# Tuning a nanobody against a Brevundimonas VapC toxin

The target was a VapC family toxin from a type II toxin-antitoxin system of Brevundimonas.

Target sequence: MVNAYLDASVLYSVLIADTHSERVGAWLVDGPTVTFSLWTLTETSSALSHAQRTGRITAGERRGAEIEMDRLLDPTRPDAVIGPEDFLEARRLLERHTTLRAPDALHLAIAEREGWALATLDRGLAAAAEQQGVTLALP

Starting nanobody, numbered sequentially along the chain: QVQLVESGGGLVQAGGSLRLSCAASGFTGGIYVMAWYRQAPGKEREWVAAINSIGNYTKYADSVKGRFTISRDNAKNTVYLQMNSLKPEDTAVYYCYVKKRGEYWGQGTQVTVSA

Structure prediction before any mutation:
């Protein structure tokens, strides 16, 4: 049974050591079942590009993170399958939660559709999730 | 399906070392937890150490901290338990454990520490 859907903020802290990595690591070892989508991976690659461009990680660290991210893929059983209804729901969410950003709205739409808890370090996304009745997983 | 195969158990004198291995097969990808548990005769199975599937966060039971080290080889999907400064109280069957969408257990490997 899947317990928690990860957004890019959580996956980034799994791959790259930052101020959240200890909390995220401890949470993962306590044994939640986690999942993510191809959108999670795409947005995480974008975050890695930004981190590399600003000098927070090296090209080698970026390459290592991309390799580890590829190892997360299960070609025989994709985690979340994103469909057109997720994008339509994301638009509805943006109307209701006017400070929510589009990438986060898609994460929320996926978690909501599947009935998954949402794991995020983003306070705005967390607030929108609570207003939607989506359980937050990351303590 | 998922299979976990432990190896590396045996008989060792107190103060000695052993290295356990657990080869995992039947799954790829995902974020999950690998762990070692142990069960001494007449006792309940107890958690020993855990590591995430990336290999960058570990956690230990108090009774083994500083003596045991869990690690993994992501390319081989294998987890290890390096056991140093072994004590007779460490005598048990050691089980590999994986939690990913379900719980999976190995068959166990015997570790016997003689005085």
């Amino acid at each position: 049974m899947v317990n928690a859907y990860l957004d890019a903020s959580v996956l980034y802290s799994v791959l790259i050591a930052d101020t959240h990595s200890e909390r995220v690591g401890a949470w993962l070892v306590d044994g939640p079942t986690v999942t993510f989508s191809l959108w999670t991976l795409t947005e995480t690659s974008s975050a890695l590009s930004h981190a590399q461009r600003t000098g927070r990680i090296t090209a080698g660290e970026r390459r290592g993170a991309e390799i580890e991210m590829d190892r997360l893929l299960d070609p025989t059983r994709p985690d979340a399958v994103i469909g057109p209804e997720d994008f339509l729901e994301a638009r509805r969410l943006l109307e209701r939660h006017t400070t929510l950003r589009a990438p986060d709205a898609l994460h929320l739409a996926i978690a909501e559709r599947e009935g998954w808890a949402l794991a995020t370090l983003d306070r705005g996304l967390a607030a929108a999730a609570e207003q939607q009745g989506v359980t937050l997983a990351l303590p | 399906q998922v299979q976990l195969v432990e190896s590396g158990g045996g008989l060792v004198q107190a103060g000695g070392s052993l290295r356990l291995s657990c080869a995992a097969s039947g799954f790829t990808g995902g974020i999950y937890v690998m762990a070692w548990y142990r069960q001494a005769p007449g006792k309940e199975r107890e958690w020993v150490a855990a590591i995430n599937s990336i290999g960058n966060y570990t956690k230990y039971a108090d009774s083994v901290k500083g003596r045991f080290t869990i690690s993994r080889d992501n390319a081989k999907n294998t987890v290890y338990l390096q056991m140093n400064s072994l004590k007779p109280e460490d005598t048990a069957v050691y089980y590999c454990y994986v939690k990913k969408r379900g719980e999976y257990w190995g068959q166990g490997t015997q570790v016997t520490v003689s005085a």

All structures and binding outcomes here were predicted by computation, not measured.

## Step 1: T28R+I31F+Y57K

Computationally, the binder carrying T28R+I31F+Y57K bound less favorably than the starting design, which remained the reference. Binder I31 had rested against target L28, V34 and L72, and binder Y57 along the target's E22, G25, A26 and V29, while binder T28 was peripheral. The variant could not be placed reliably, so disturbed packing was only a plausible explanation.

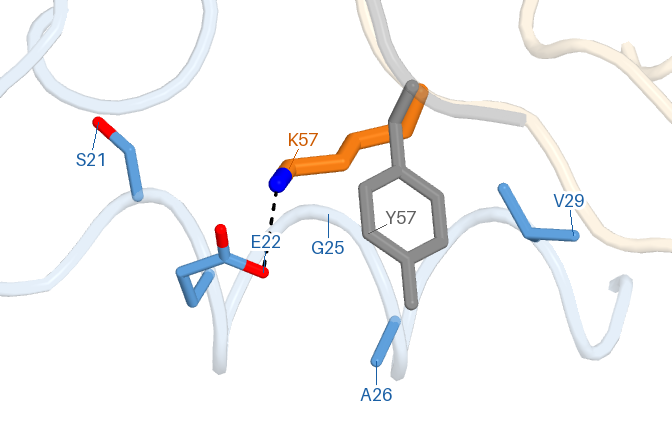
Y57K near target E22, G25, A26 and V29, with the old side chain gray, the new one orange and target residues blue. These views use one predicted model apiece and draw its polar contacts as dashes; the text goes by what most predictions agree on, which may be fewer bonds.

## Step 2: G30F+Y57W

With G30F+Y57W, the predicted complex weakened greatly. Binder G30, in CDR1, had shared a backbone hydrogen bond with target L72. A ring there could have obstructed that close approach, or tryptophan could have fitted poorly in place of binder Y57. No dependable structure emerged to separate these possibilities.

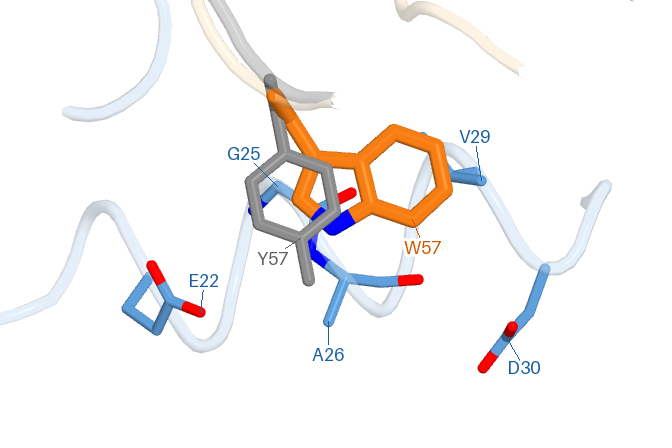
Y57W, overlaid on the reference pose, near target E22, G25, A26 and V29.

## Step 3: G29M+R101K

Swapped into the reference, G29M+R101K severely impaired modeled binding. Binder G29 had only brushed target R71, L72 and L73. Binder R101 had formed a salt bridge with target D79 while lying near the like-charged target R77. Lysine kept the charge, making the added bulk at position 29 a suspect, but the pose was uncertain and neither substitution was tested alone.

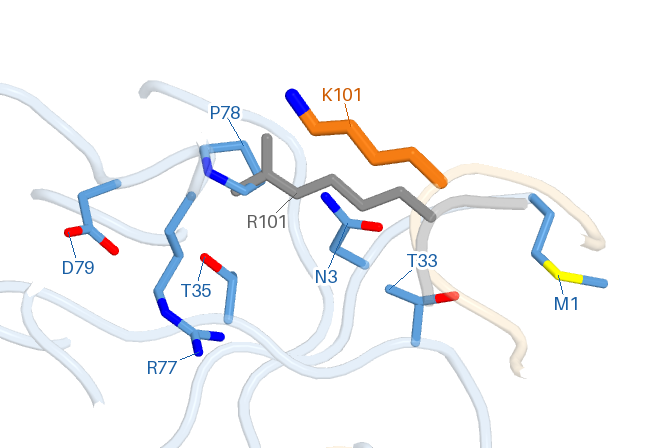
R101K near target T33, R77 and D79.

## Step 4: R101Y

The binder carrying R101Y was predicted to bind comparably to the reference, and the substitution was not kept. Tyrosine gave up the salt bridge to target D79 and settled against target T33 and R77. Binder K100 gained a backbone hydrogen bond to target T33 and a salt bridge with target D74. These gains, with relief of the repulsion, may have balanced the loss.

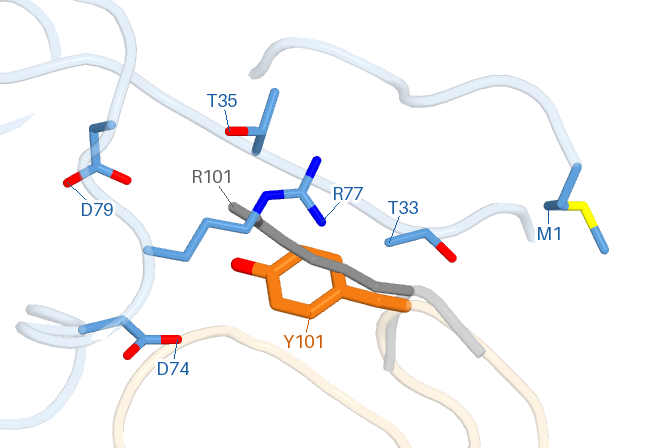
R101Y near target T33, D74, R77 and D79.

## Step 5: I31T+Y57R

Owing to I31T+Y57R, the modeled complex weakened sharply and had no trustworthy pose. Threonine brought a polar group to a position that had faced target L28, V34 and L72, while arginine replaced a ring that had lain along a target helix. Either could have cost hydrophobic packing.

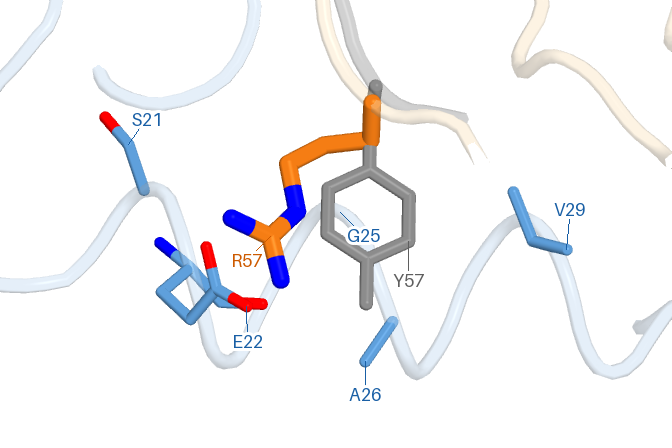
Y57R, overlaid on the reference pose, near target E22, G25, A26 and V29.

## Step 6: T28S+G29S+V33G

Introducing T28S+G29S+V33G greatly reduced predicted binding, and the variant's placement was unresolved. Binder T28 and G29 had made only glancing contact, whereas binder V33 had pressed against target V29. Removing that valine side chain may have left a gap, although the serines could also have contributed.

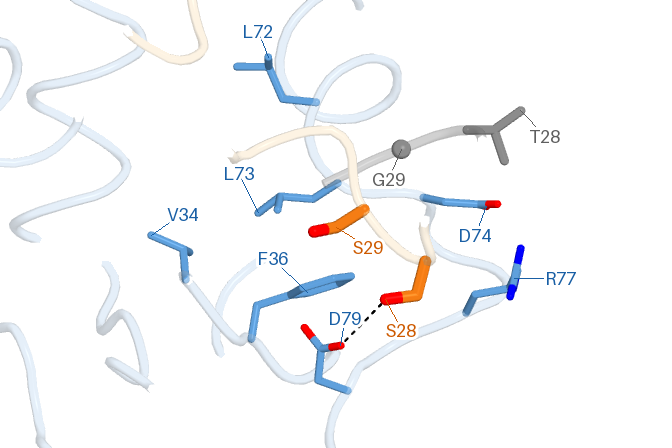
T28S+G29S near target L72, L73 and D74.

## Step 7: A50S

Computationally, the binder carrying A50S bound more favorably and became the reference. This CDR2 position only grazed target V29, both before and after gaining a hydroxyl group, so the contacts did not explain the improvement.

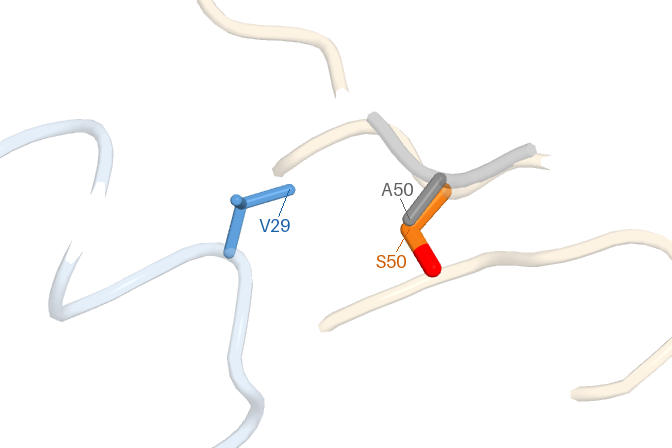
A50S near target V29.

## Step 8: G30D

Owing to G30D, the predicted complex became much weaker. The backbone hydrogen bond to target L72 survived, and binder S50 gained packing against target V29, but the new carboxylate sat near target D79. Repulsion may have added to a more basic difficulty: fitting any side chain where glycine had approached the target so closely.

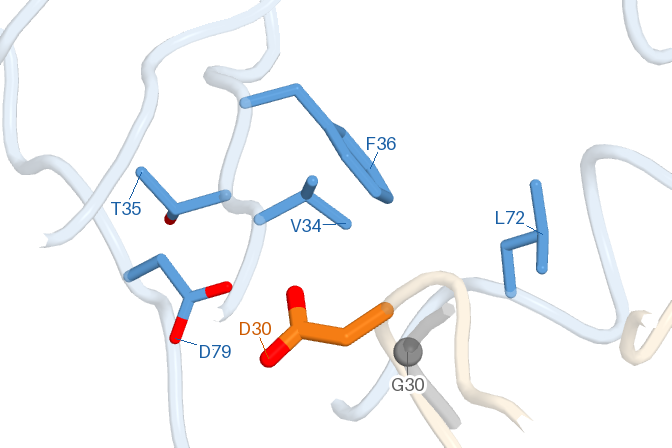
G30D near target F36, L72 and D79.

## Step 9: T28S+G30R+I54Y

Placed in the reference, T28S+G30R+I54Y strongly impaired computed binding. Binder I54 had contacted target V14 and E68, and binder T28 had skimmed target L73, D74 and P75. The new contacts could not be established. Losing binder G30 was again a possible cause, though its effect was not isolated here.

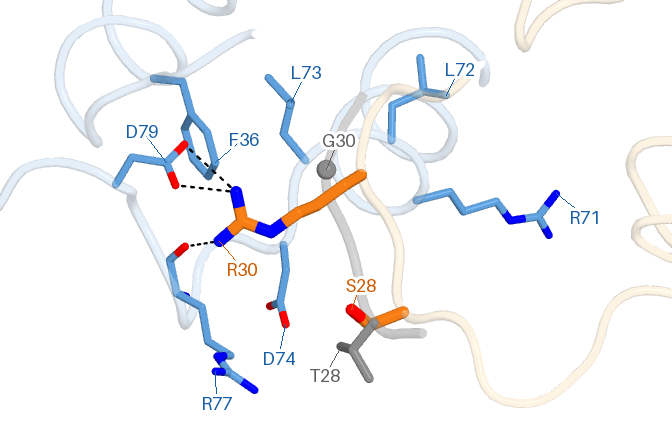
T28S+G30R near target F36, L72, D74 and D79.

## Step 10: I54M

In the prediction, the binder carrying I54M bound about as well as the reference, which stayed unchanged. Methionine met target V14 and E68 just as isoleucine had, suggesting that this CDR2 site accepted more than one hydrophobic shape.

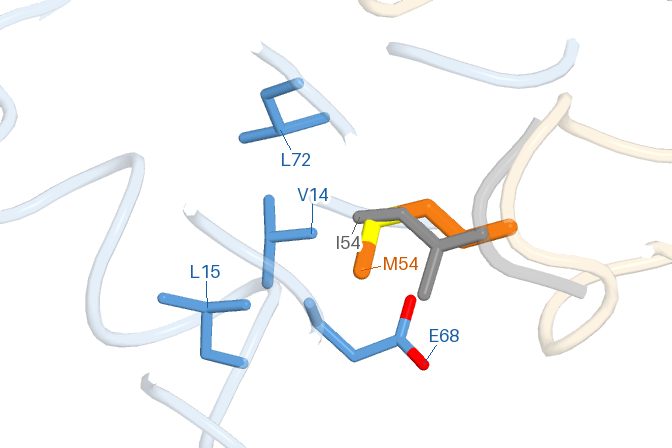
I54M near target V14, L15, E68 and L72.

## Step 11: G30Y+I31V+K59V

With G30Y+I31V+K59V, the computed complex weakened greatly and lacked a reliable arrangement. Besides replacing the glycine, the substitutions shortened binder I31, which had reached target L28, V34, F36 and L72. They also removed binder K59, which had leaned on target V29 and formed a salt bridge with target D30. Any of these losses could have mattered.

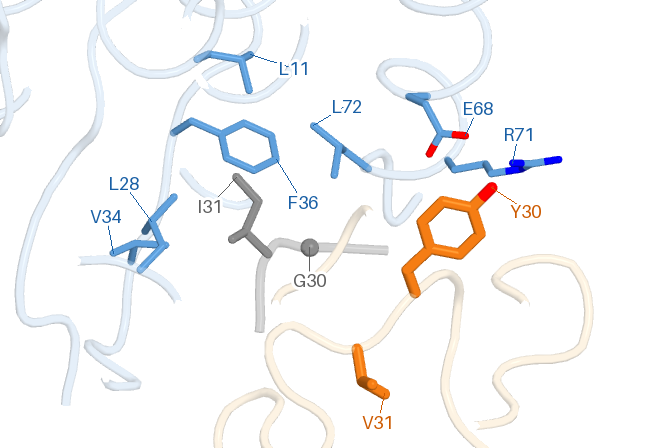
G30Y+I31V, overlaid on the reference pose, near target L28, V34, F36 and L72.

## Step 12: G30R

Swapped in alone, G30R severely impaired predicted binding. No credible pose remained to show whether the hydrogen bond to target L72 persisted. Both a negative and a positive side chain had now fared badly on their own, which pointed to a need for glycine's small size or backbone freedom.

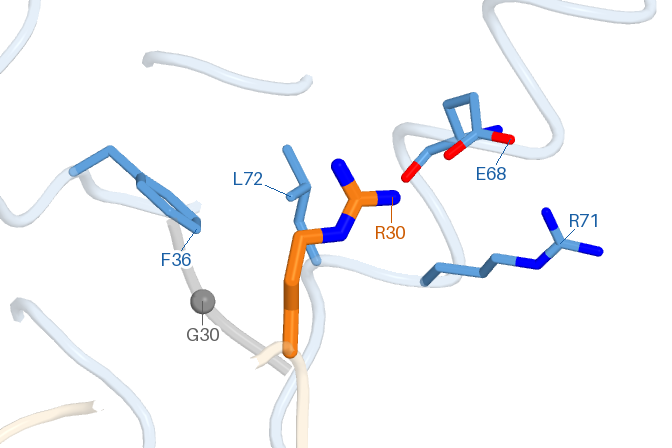
G30R, overlaid on the reference pose, near target F36, E68, R71 and L72.

## Step 13: N52L+I54F

Computationally, the binder carrying N52L+I54F bound more favorably, and both substitutions joined A50S in the reference. Binder N52 had scarcely reached target V29, whereas leucine nestled against target L28 and V29. Binder F54 kept the contacts with target V14 and E68 and added target L11, L15, M69 and L72.

Elsewhere, binder R72 gained a salt bridge with target E68, while binder I31, N56 and K59 lost contacts with target L28, V14 and V29, respectively. Fuller coverage of the hydrophobic helix faces probably outweighed those losses, but neither substitution could be credited alone.

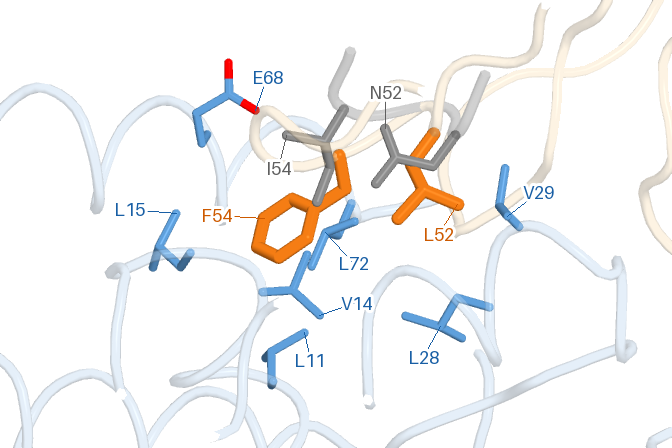
N52L+I54F near target L11, V14, L15, L28, V29 and L72.

## Step 14: G55A+R101I

Owing to G55A+R101I, the modeled complex weakened. Binder A55 met target V14, and binder I101 escaped the repulsion from target R77 but hardly engaged target M1 and T33. Although binder K59 and K100 gained contacts, binder F54 lost target M69 and binder R72 lost its salt bridge. The added methyl group may have displaced CDR2.

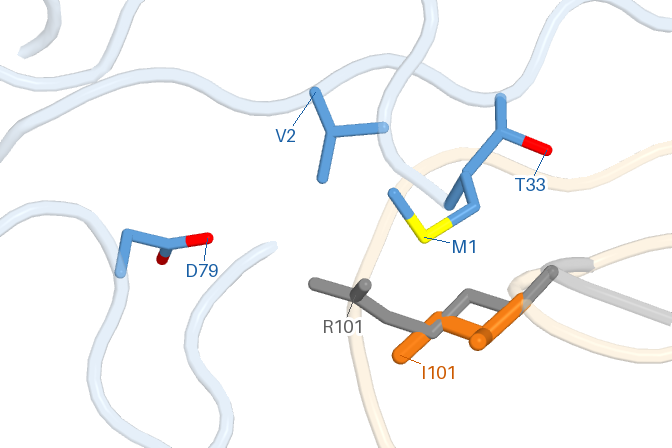
R101I near target M1, T33 and D79.

## Step 15: T28R+F54I+R101S

Swapped into the reference, T28R+F54I+R101S boosted predicted binding, and all three were carried forward. Binder R28 stayed at the fringe, by target D74 and P75. The restored binder I54 held target V14, L15, E68 and L72 but did not reach L11 or M69. Binder S101 removed the positive charge beside target R77.

Binder K99 gained a hydrogen bond to target T33 and binder K59 regained target V29, while binder Y57 lost contacts with target E22, A26 and V29. Reduced repulsion may have helped, but earlier neutral replacements at position 101 had brought no net gain, so the credit belonged to the combination.

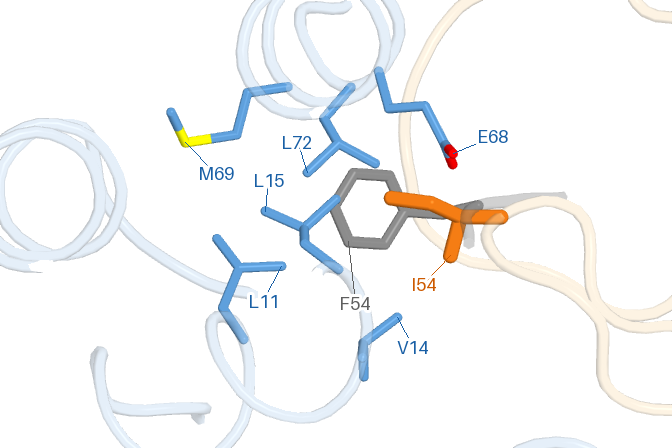
F54I near target L11, V14, L15, E68, M69 and L72.

## Step 16: G29W+V33M+I54F

The binder carrying G29W+V33M+I54F was predicted to bind far less favorably than the reference. Binder W29 spread across target R71 through D74, and binder F54 again reached target L11 and M69. However, binder M33 lost contact with target G31, binder K99 lost its hydrogen bond to that residue, and binder I31 and K59 lost target V34 and V29, respectively. The extra bulk in CDR1 may have pried the binder off the target loop containing G31 and V34, despite the new contacts.

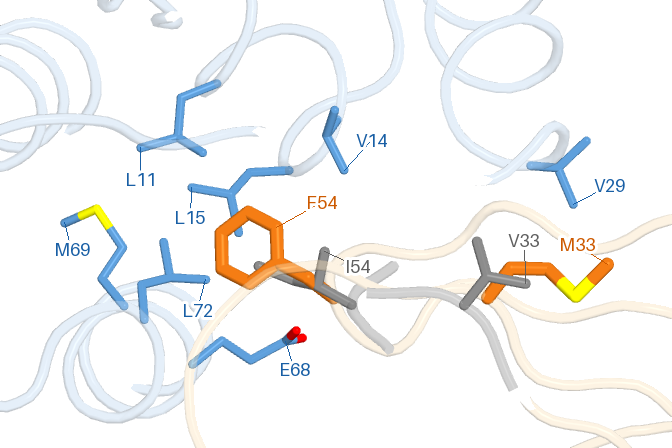
V33M+I54F near target L11, V14, V29, M69 and L72.

## Step 17: I51L

With I51L, the predicted complex stayed about as strong as before, and the substitution was not adopted. Both side chains lay just within reach of target V29. Binder Y57 regained target A26 and V29, while binder I31 lost target F36 and binder I54 lost target L15 and E68. These shifts apparently canceled out.

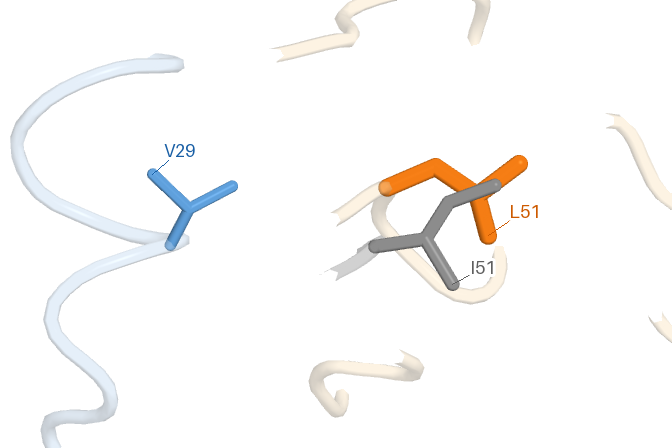
I51L near target V29.

## The best design and what the predictions favored

The best design came from step 15. It carried T28R+A50S+N52L+R101S and had a confidently modeled interface, with predicted binding far better than at the start.

Final sequence: QVQLVESGGGLVQAGGSLRLSCAASGFRGGIYVMAWYRQAPGKEREWVASILSIGNYTKYADSVKGRFTISRDNAKNTVYLQMNSLKPEDTAVYYCYVKKSGEYWGQGTQVTVSA

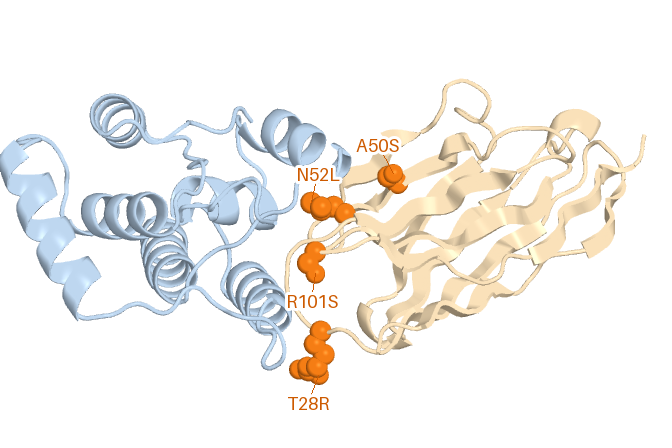
The final complex, with the target pale blue, the binder pale orange and the side chains that differ from the start as orange spheres.

The predictions favored a hydrophobic center of moderately sized side chains: binder I31 on target V34 and F36, binder V33 on target V29 and G31, binder L52 on target L28 and V29, and binder I54 on target V14, L15, E68 and L72. Position 54 also accepted methionine or, alongside L52, phenylalanine. Glycine was strongly preferred at binder position 30, where the backbone bonded to target L72.

Polar contacts surrounded this center. Binder Y57 bonded to the backbone of target S13 and V14, binder G55 to target E68, binder N74 to target R71, and binder K99 to target G31 and T33, while binder K59 paired with target D30. None of these was varied alone. Serine was favored at binder position 50 for unclear reasons, and position 101 did not need a charge.

The predictions disfavored every replacement tried at binder G30. They also disfavored every combination that altered binder G29, I31, V33, G55, Y57 or K59, even one in which larger side chains created new contacts.